The target is a transcriptional regulator from Nocardia.

Target sequence: MPKYSRAEPGGGLDSVFRALADPTRRAIVERLARGPASVSDLAAPFDAALPTIVQHLKALEAGQVVSSAKIGRVRTYQLVPGAFGAAIEWLGRQRPPAERQLDRLAALLEKSAKTTQGEEQ

Starting binder sequence: SKQDEIIKEAKDLLDEIVKNYRAEMKEIEDMIKSASSSSSSEDSDAKLIKLIFLYIYYKKKIEKALKIAKNKLKELES

Here is the predicted structure of the unmutated complex.
């Protein structure tokens, strides 16, 4: 049983960005966002040798961005659910002034809606 | 009226939000342009991808919230 089982915030973020630093790997991820695919499906748009695509898939798998399973005779790749969690969390911690001001605006509009619904007649 | 005061305050805040949003997005765009000019390495590409994710995330989130707020404000002004 691992000593620390689930959260690897800083390491996960850097691994995701390093895995996505290559344009071919980014295109593979875009394709997999539409659904699972075989190596042949992923290789077709690139006019690239299959071993080259397999190398990219191994890098993505090592970064825990994709996973694979055999379905019948075919190995199918898919995005790991939550693979971008650390990146999304990091983005959420980046709170520019506009986002904080939007929270205040939402509160003002909610307050105005309560007033309109008749507490002040 | 109190509702009119809240609506005015919301309009002023909305204008400020739009100004700040435009400035923030321009700064991120300029950082992306600067990072795109650099010599390529995996570290510099990773930094570029972080900036692109930041840009897309903020654009999608903030513009959706702005559209909702603008529509709500129009309804309250009736």
């Amino acid at each position: 049983m691992p000593k620390y089982s689930r959260a690897e915030p800083g390491g996960g973020l850097d691994s995701v960005f390093r895995a996505l630093a290559d344009p071919t790997r980014r295109a593979i991820v875009e394709r997999l966002a539409r659904g699972p695919a075989s190596v042949s499906d992923l290789a077709a748009p690139f006019d690239a040798a299959l071993p080259t695509i397999v190398q990219h898939l191994k890098a993505l798998e090592a970064g825990q961005v994709v996973s694979s399973a055999k379905i019948g005779r075919v190995r199918t790749y898919q995005l790991v659910p939550g693979a971008f969690g650390a990146a999304i969390e990091w983005l959420g911690r980046q709170r520019p002034p506009a986002e904080r001001q939007l929270d205040r605006l939402a509160a003002l509009l909610e307050k105005s809606a309560k007033t309109t619904q008749g507490e002040e007649q | 009226s109190k509702q009119d005061e809240i609506i005015k305050e919301a309009k002023d805040l909305l204008d400020e939000i739009v100004k700040n949003y435009r400035a923030e997005m321009k700064e991120i765009e300029d950082m992306i342009k600067s990072a795109s000019s650099s010599s390529s390495s995996e570290d510099s590409d990773a930094k570029l991808i972080k900036l692109i994710f930041l840009y897309i995330y903020y654009k999608k989130k903030i513009e959706k919230a702005l559209k909702i707020a603008k529509n709500k404000l129009k309804e309250l002004e009736s």

All structures here are computed models of the binder with its target, and the binding outcomes drawn from them are predictions, not measurements.

Step 1 introduces K2W, I17K and E42F into the starting binder, a combination computed to be unfavorable. Binder Ile17 originally rests against target Gln101, Leu102 and Leu105, whereas Lys2 and Glu42 only graze the target. The variant cannot be placed reliably, so its contacts are unknown. A charge beside the target leucines is a plausible cost, although no mutation is isolated. The starting design remains the current lead.

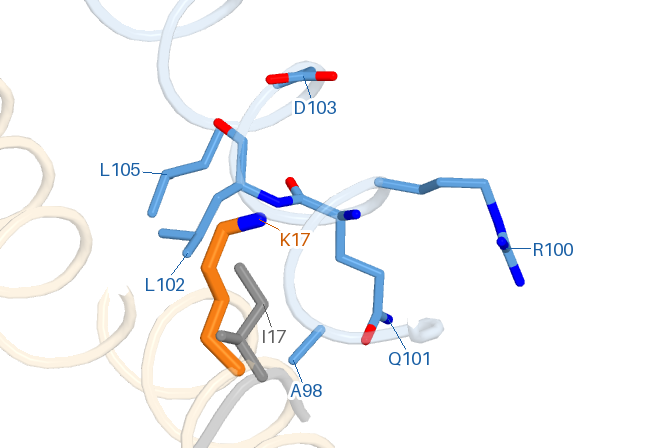
I17K near target Gln101, Leu102 and Leu105, with the variant laid onto the earlier design's pose (old side chain gray, new one orange, target residues blue). Here and below, any dashes link polar atoms that lie close in one sampled model; the discussion ignores those that don't recur across predictions.

Step 2 pairs Y57F with A65G and is computed to be favorable. Binder Phe57 keeps the tyrosine's contacts with target Leu91 and Gly92, suggesting that the hydroxyl is dispensable, while Gly65 largely gives up target Leu102. Nearby, binder Phe53 reaches target Leu91, and binder Lys61 gains a hydrogen bond to the backbone of target Gly92. Either mutation could be responsible, and both are carried forward.

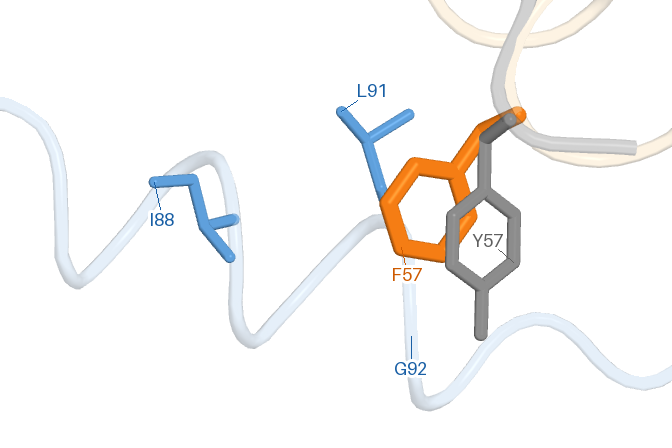
Y57F beside target Ile88, Leu91 and Gly92.

In step 3, I62M is computed to be neutral. Like isoleucine, methionine lies against target Ala98, Glu99 and Leu102, but it loses Pro96. Elsewhere, binder Glu24 gains contact with target Ala98 while binder Lys61 loses its bond to target Gly92, so the changes may offset one another. The current lead stands.

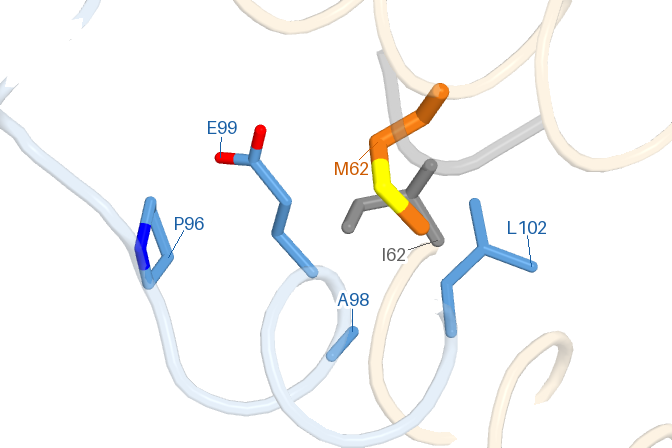
I62M among target Pro96, Ala98, Glu99 and Leu102.

Step 4 combines D15N and K61R, with essentially no computed effect. Binder position 15 has no lasting contact with the target in either form. Arg61 preserves the lysine's salt bridge to target Glu99 and its hydrogen bond to the backbone of target Gln94, but not the bond to Gly92. Neither mutation is kept.

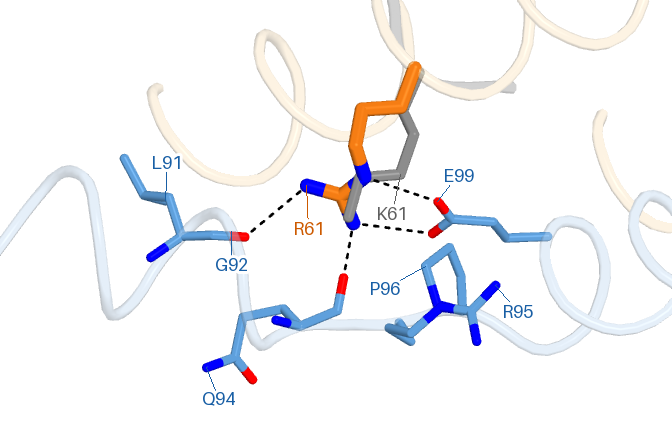
K61R with target Gly92, Gln94 and Glu99.

L13M, A46V and I49T, made together in step 5, are computed to be favorable. Binder Met13 still lies against target Arg104 and Leu105, and Val46 against target Arg18. The smaller, more polar Thr49 keeps target Ala21 and exchanges Leu20 for Phe17. Some contacts lapse elsewhere, but new salt bridges join binder Glu42 to target Arg18 and binder Lys50 to target Asp14, suggesting a better fit along this target helix. All three mutations enter the current lead.

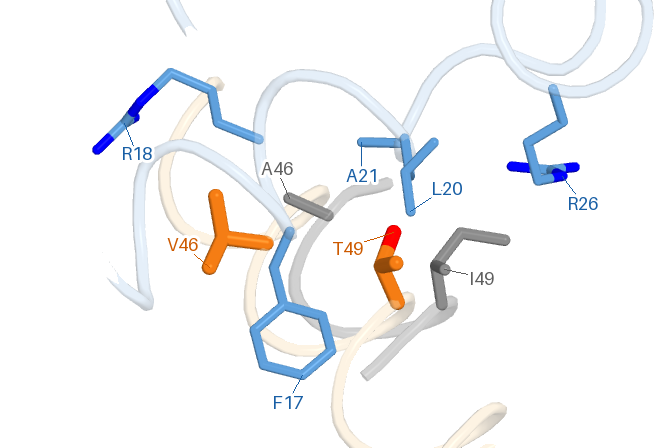
I49T and A46V facing target Phe17, Arg18, Leu20 and Ala21.

Step 6 tests I17M, which is computed to be neutral. The binder's methionine retains target Gln101 and Leu102 and trades Leu105 for Ala98. A flexible hydrophobic side chain apparently serves about as well here as a branched one, and Ile17 stays.

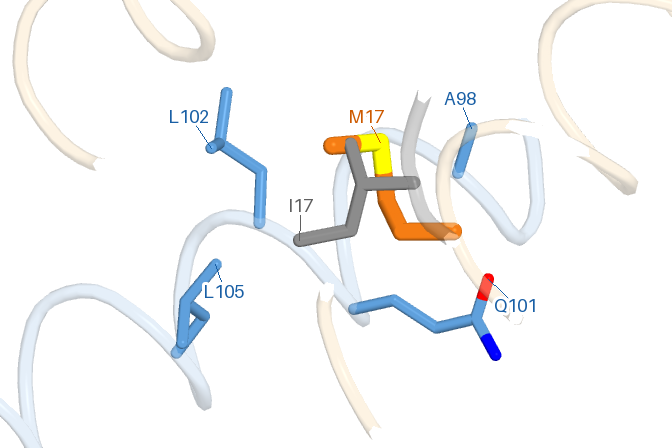
I17M alongside target Ala98, Gln101, Leu102 and Leu105.

For step 7, F53M with K61Y, the computed outcome is strongly unfavorable. Binder Phe53 spans target Phe17, Leu20 and Leu91, whereas Met53 reaches only Phe17. Binder Tyr61 still meets target Glu99, but a hydrogen bond replaces the salt bridge. Reduced hydrophobic coverage and lost charge pairing may both contribute, and the pair is discarded.

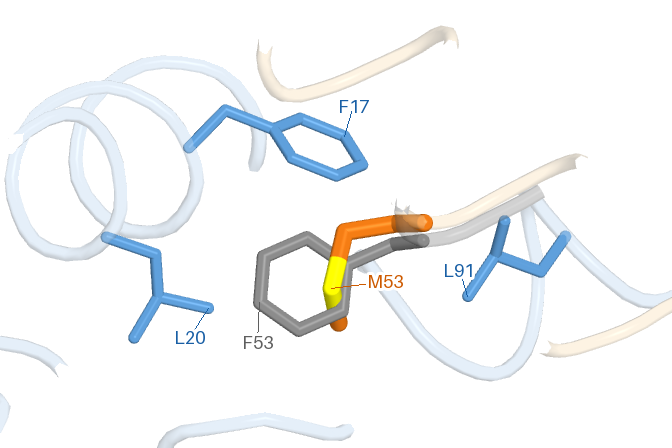
F53M next to target Phe17, Leu20 and Leu91.

Step 8 makes the single mutation T49L and is computed to be unfavorable. Binder Thr49 touches target Phe17 and Ala21, while leucine touches Phe17 and Leu20. Even a new salt bridge between binder Asp43 and target Arg18 does not compensate. A compact side chain may sit better beside target Ala21, although the contacts do not settle this. Thr49 is retained.

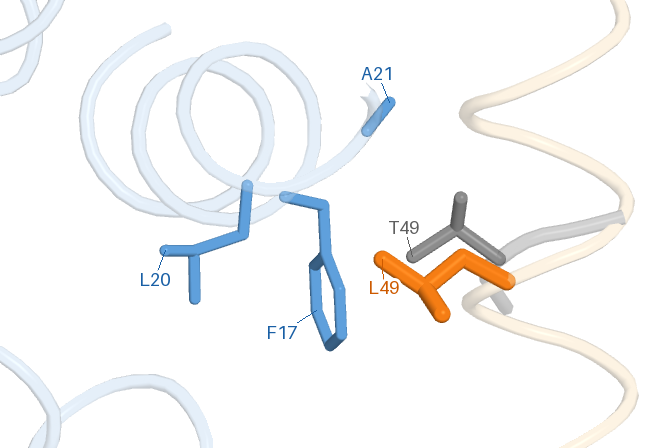
T49L near target Phe17, Leu20 and Ala21.

In step 9, K61R on its own is computed to be favorable. Binder Arg61 keeps the salt bridge to target Glu99 and adds hydrogen bonds to the backbone of target Leu91 and Gln94, as suits a guanidinium group able to donate in several directions. The lysine it replaces makes no such bonds in this background, unlike the lysine in step 4, which may explain the different outcomes, though that step also included D15N. Arg61 joins the current lead.

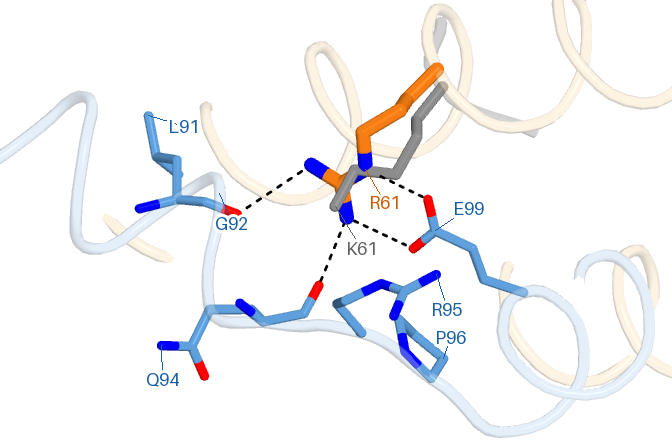
K61R with target Leu91, Gln94 and Glu99.

Step 10 brings M13Q and R61Y, which are computed to be strongly unfavorable. The polar Gln13 only brushes target Arg104 and Leu105, where methionine sat closely. Binder Tyr61 loses the backbone hydrogen bonds and the salt bridge to target Glu99, and binder Glu24 comes away from target Pro96 and Ala98. Tyrosine at position 61 again accompanies a large decline, though again not in isolation. Both mutations are dropped.

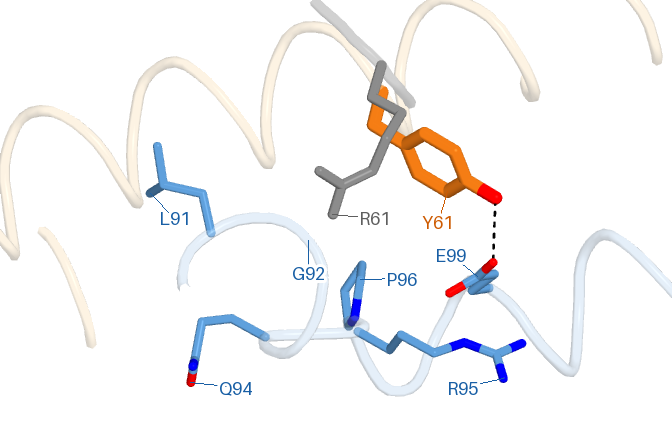
R61Y beside target Leu91, Gln94 and Glu99.

The step 11 set, T49E, K50F and Y58L, is computed to be unfavorable. Binder Glu49 forms a salt bridge with target Arg26 but leaves Leu20 and Ala21 for Phe17. Binder Phe50 stays against target Phe17 and Trp90 yet cannot reproduce the lysine's salt bridge to Asp14. Binder Leu58 keeps target Pro96 and loses Glu99. The new charge pair seems insufficient to cover these losses, and the current lead is unchanged.

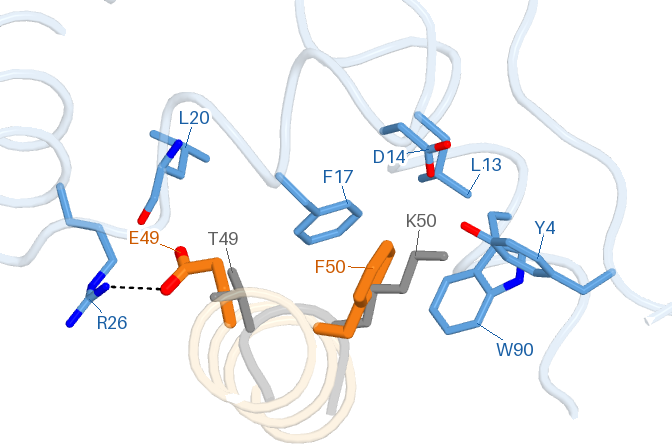
K50F and T49E among target Asp14, Phe17, Leu20, Arg26 and Trp90.

Step 12 applies T49I, F53R and L73R, and the result is computed to be strongly unfavorable. No dependable arrangement of the complex emerges. Beforehand, binder Thr49 contacts target Leu20 and Ala21, Phe53 covers target Phe17, Leu20 and Leu91, and Leu73 skims target Leu109. Because earlier designs accommodate Ile49, the arginines facing hydrophobic surfaces are the likelier cause. None of the mutations is kept.

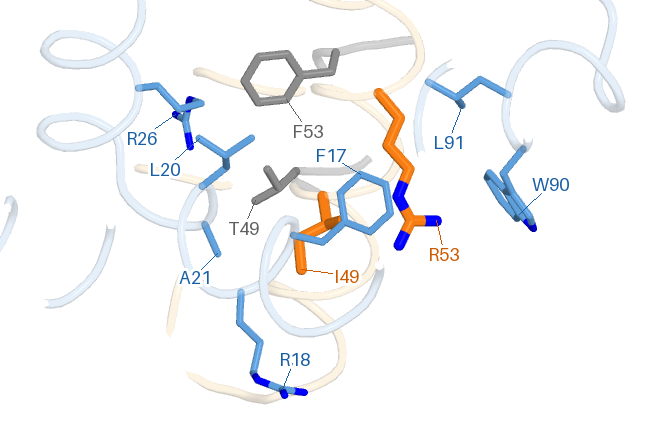
F53R and T49I with target Phe17, Leu20, Ala21 and Leu91.

E5A and K72Q, in step 13, are computed to make little difference. Binder position 5 makes no persistent target contact either way, and Gln72 leans on target Leu109 as lysine does, presumably through the methylene groups that both possess. Binder Ile6 loses target Leu108 without evident cost. The pair is not adopted.

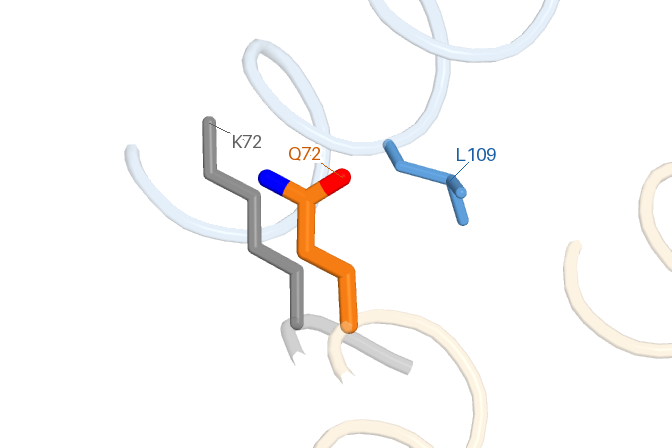
K72Q next to target Leu109.

Step 14 combines E42D, L54T and I62M and is computed to be favorable. The shorter Asp42 gives up a salt bridge to target Arg18, and Thr54 maintains contact with target Gln94. Binder Met62 adds target Leu102 to the isoleucine's contacts with Ala98 and Glu99. That reach may help, since in the neutral step 3 isoleucine already touched Leu102, but the accompanying mutations prevent a firm assignment. All three pass into the current lead.

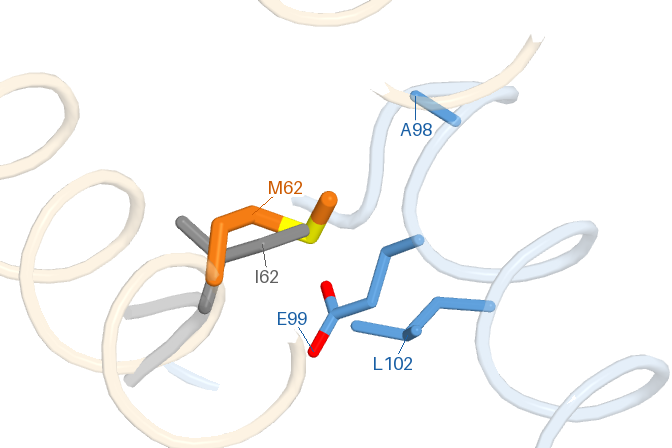
I62M facing target Ala98, Glu99 and Leu102.

In step 15, the computed effect of I17V is neutral. Valine, shorter by one carbon, holds on to target Gln101 and Leu102 but no longer reaches Leu105. As with methionine, this suggests that binder position 17 can spare that contact. The current lead keeps isoleucine.

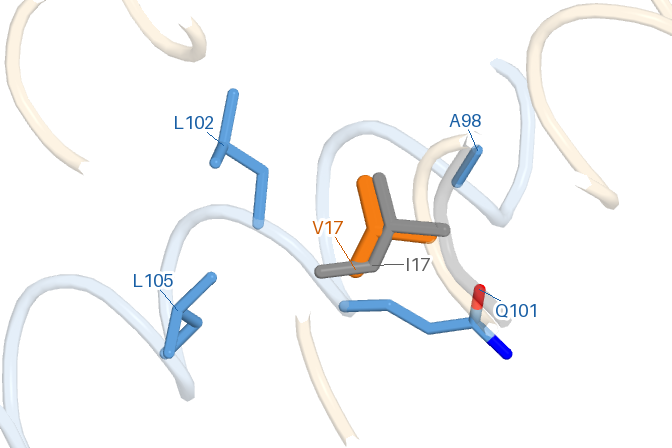
I17V near target Gln101, Leu102 and Leu105.

Step 16 introduces Q3T, T49K and F57W, together computed to be strongly unfavorable. Binder Thr3 loses the glutamine's hydrogen bond to target Thr116. Binder Lys49 keeps target Leu20 and Ala21, loses Phe17 and brings a positive charge close to Arg26. The larger Trp57 touches target Ile88 as well as Leu91. Charge repulsion and the missing hydrogen bond are plausible causes, though the tryptophan's bulk cannot be excluded. The set is discarded.

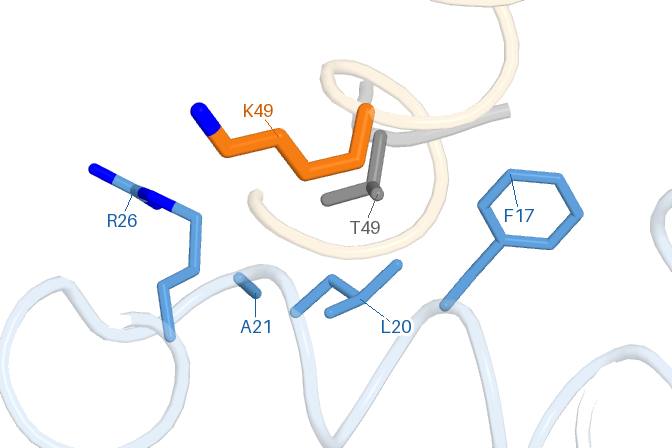
T49K alongside target Phe17, Leu20, Ala21 and Arg26.

With E24T and D45N, step 17 is computed to be unfavorable. Binder Glu24 lies against target Pro96 and Ala98 and hydrogen bonds to the Ala98 backbone, whereas the shorter threonine retains only Pro96. Binder Tyr58 also loses target Glu99. Position 45 of the binder scarcely meets target Ala21 in either form, so E24T is the more probable cause. Neither mutation is carried forward.

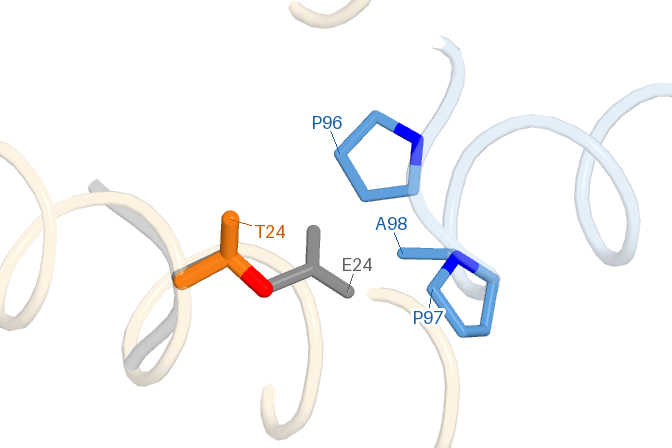
E24T beside target Pro96, Pro97 and Ala98.

Step 18 pairs I6F with E27D and is computed to be neutral. Binder Phe6 extends beyond target Leu108 to Leu109 and Ser112, while binder position 27 has no stable contact. Meanwhile, binder Glu9 loses target Leu108, and binder Met13 exchanges target Arg104 for Leu108. The larger ring may simply redistribute the packing, and the current lead stands.

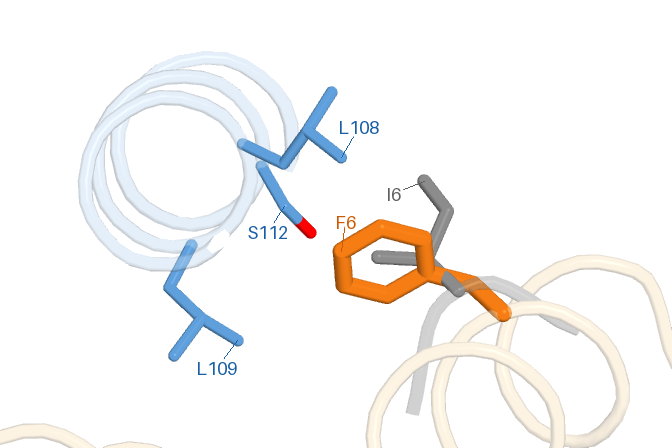
I6F with target Leu108, Leu109 and Ser112.

In step 19, E16I, Y21K and F53M are computed to be unfavorable. Binder positions 16 and 21 make only glancing contact with target Gln101 and Ala98, respectively, before and after. Binder Met53 keeps target Phe17 and Leu91 but loses Leu20. As in step 7, methionine appears to cover this patch less fully than phenylalanine, although its effect is not isolated. The mutations are not kept.

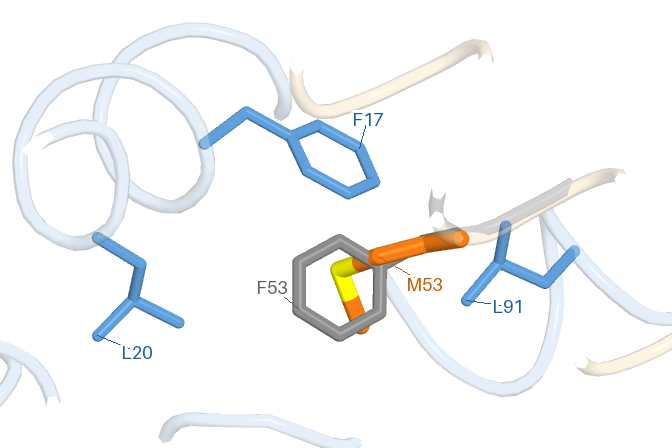
F53M among target Phe17, Leu20 and Leu91.

The best design overall is the lead from step 14, whose predicted binding is far more favorable than that of the starting binder. It carries L13M, E42D, A46V, I49T, L54T, Y57F, K61R, I62M and A65G.

Final binder sequence: SKQDEIIKEAKDMLDEIVKNYRAEMKEIEDMIKSASSSSSSDDSDVKLTKLIFTYIFYKKRMEKGLKIAKNKLKELES

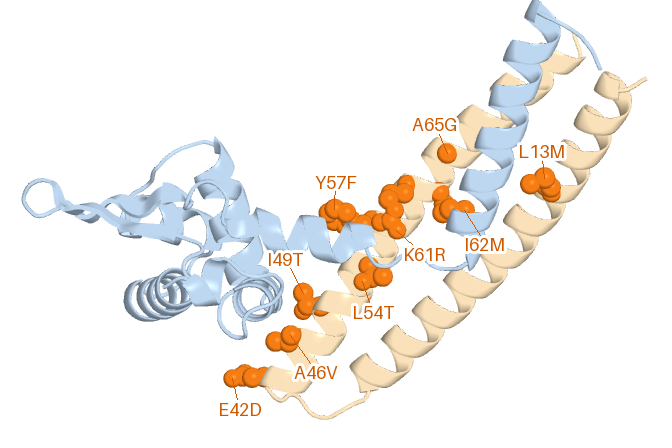
The whole final complex, with the target pale blue, the binder pale orange and the side chains that differ from the start shown as orange spheres.

The predictions favor a binder whose two helices cover two hydrophobic areas of the target and make polar contacts between them. At the area formed by target Phe17, Leu20 and Leu91, they favor phenylalanines at binder positions 53 and 57. Beside these sit a compact threonine at position 49, against target Ala21, and a lysine at position 50, which lies along target Phe17 and Trp90 while pairing with Asp14.

The other area runs along target Leu102, Leu105, Leu108 and Leu109 and is met by hydrophobic side chains at binder positions 6, 13, 14, 17, 62, 66 and 73. Methionine suits positions 13 and 62 in the favored combinations, while positions 6 and 17 accept other hydrophobic residues without predicted gain. Between the two areas, the models favor arginine at binder position 61, linking target Glu99 with the backbone of Leu91 and Gln94, and glutamate at binder position 24, long enough to reach the backbone of target Ala98. Binder Gln3 and Asn20 add hydrogen bonds to target Thr116 and Gln101, respectively.

The predictions disfavor leucine at binder position 49. With less certainty, because the mutations come in groups, they also argue against positive charge at binder positions 17, 53 and 73, either charge at 49, methionine at 53, tyrosine at 61, glutamine at 13 and a shorter side chain at 24.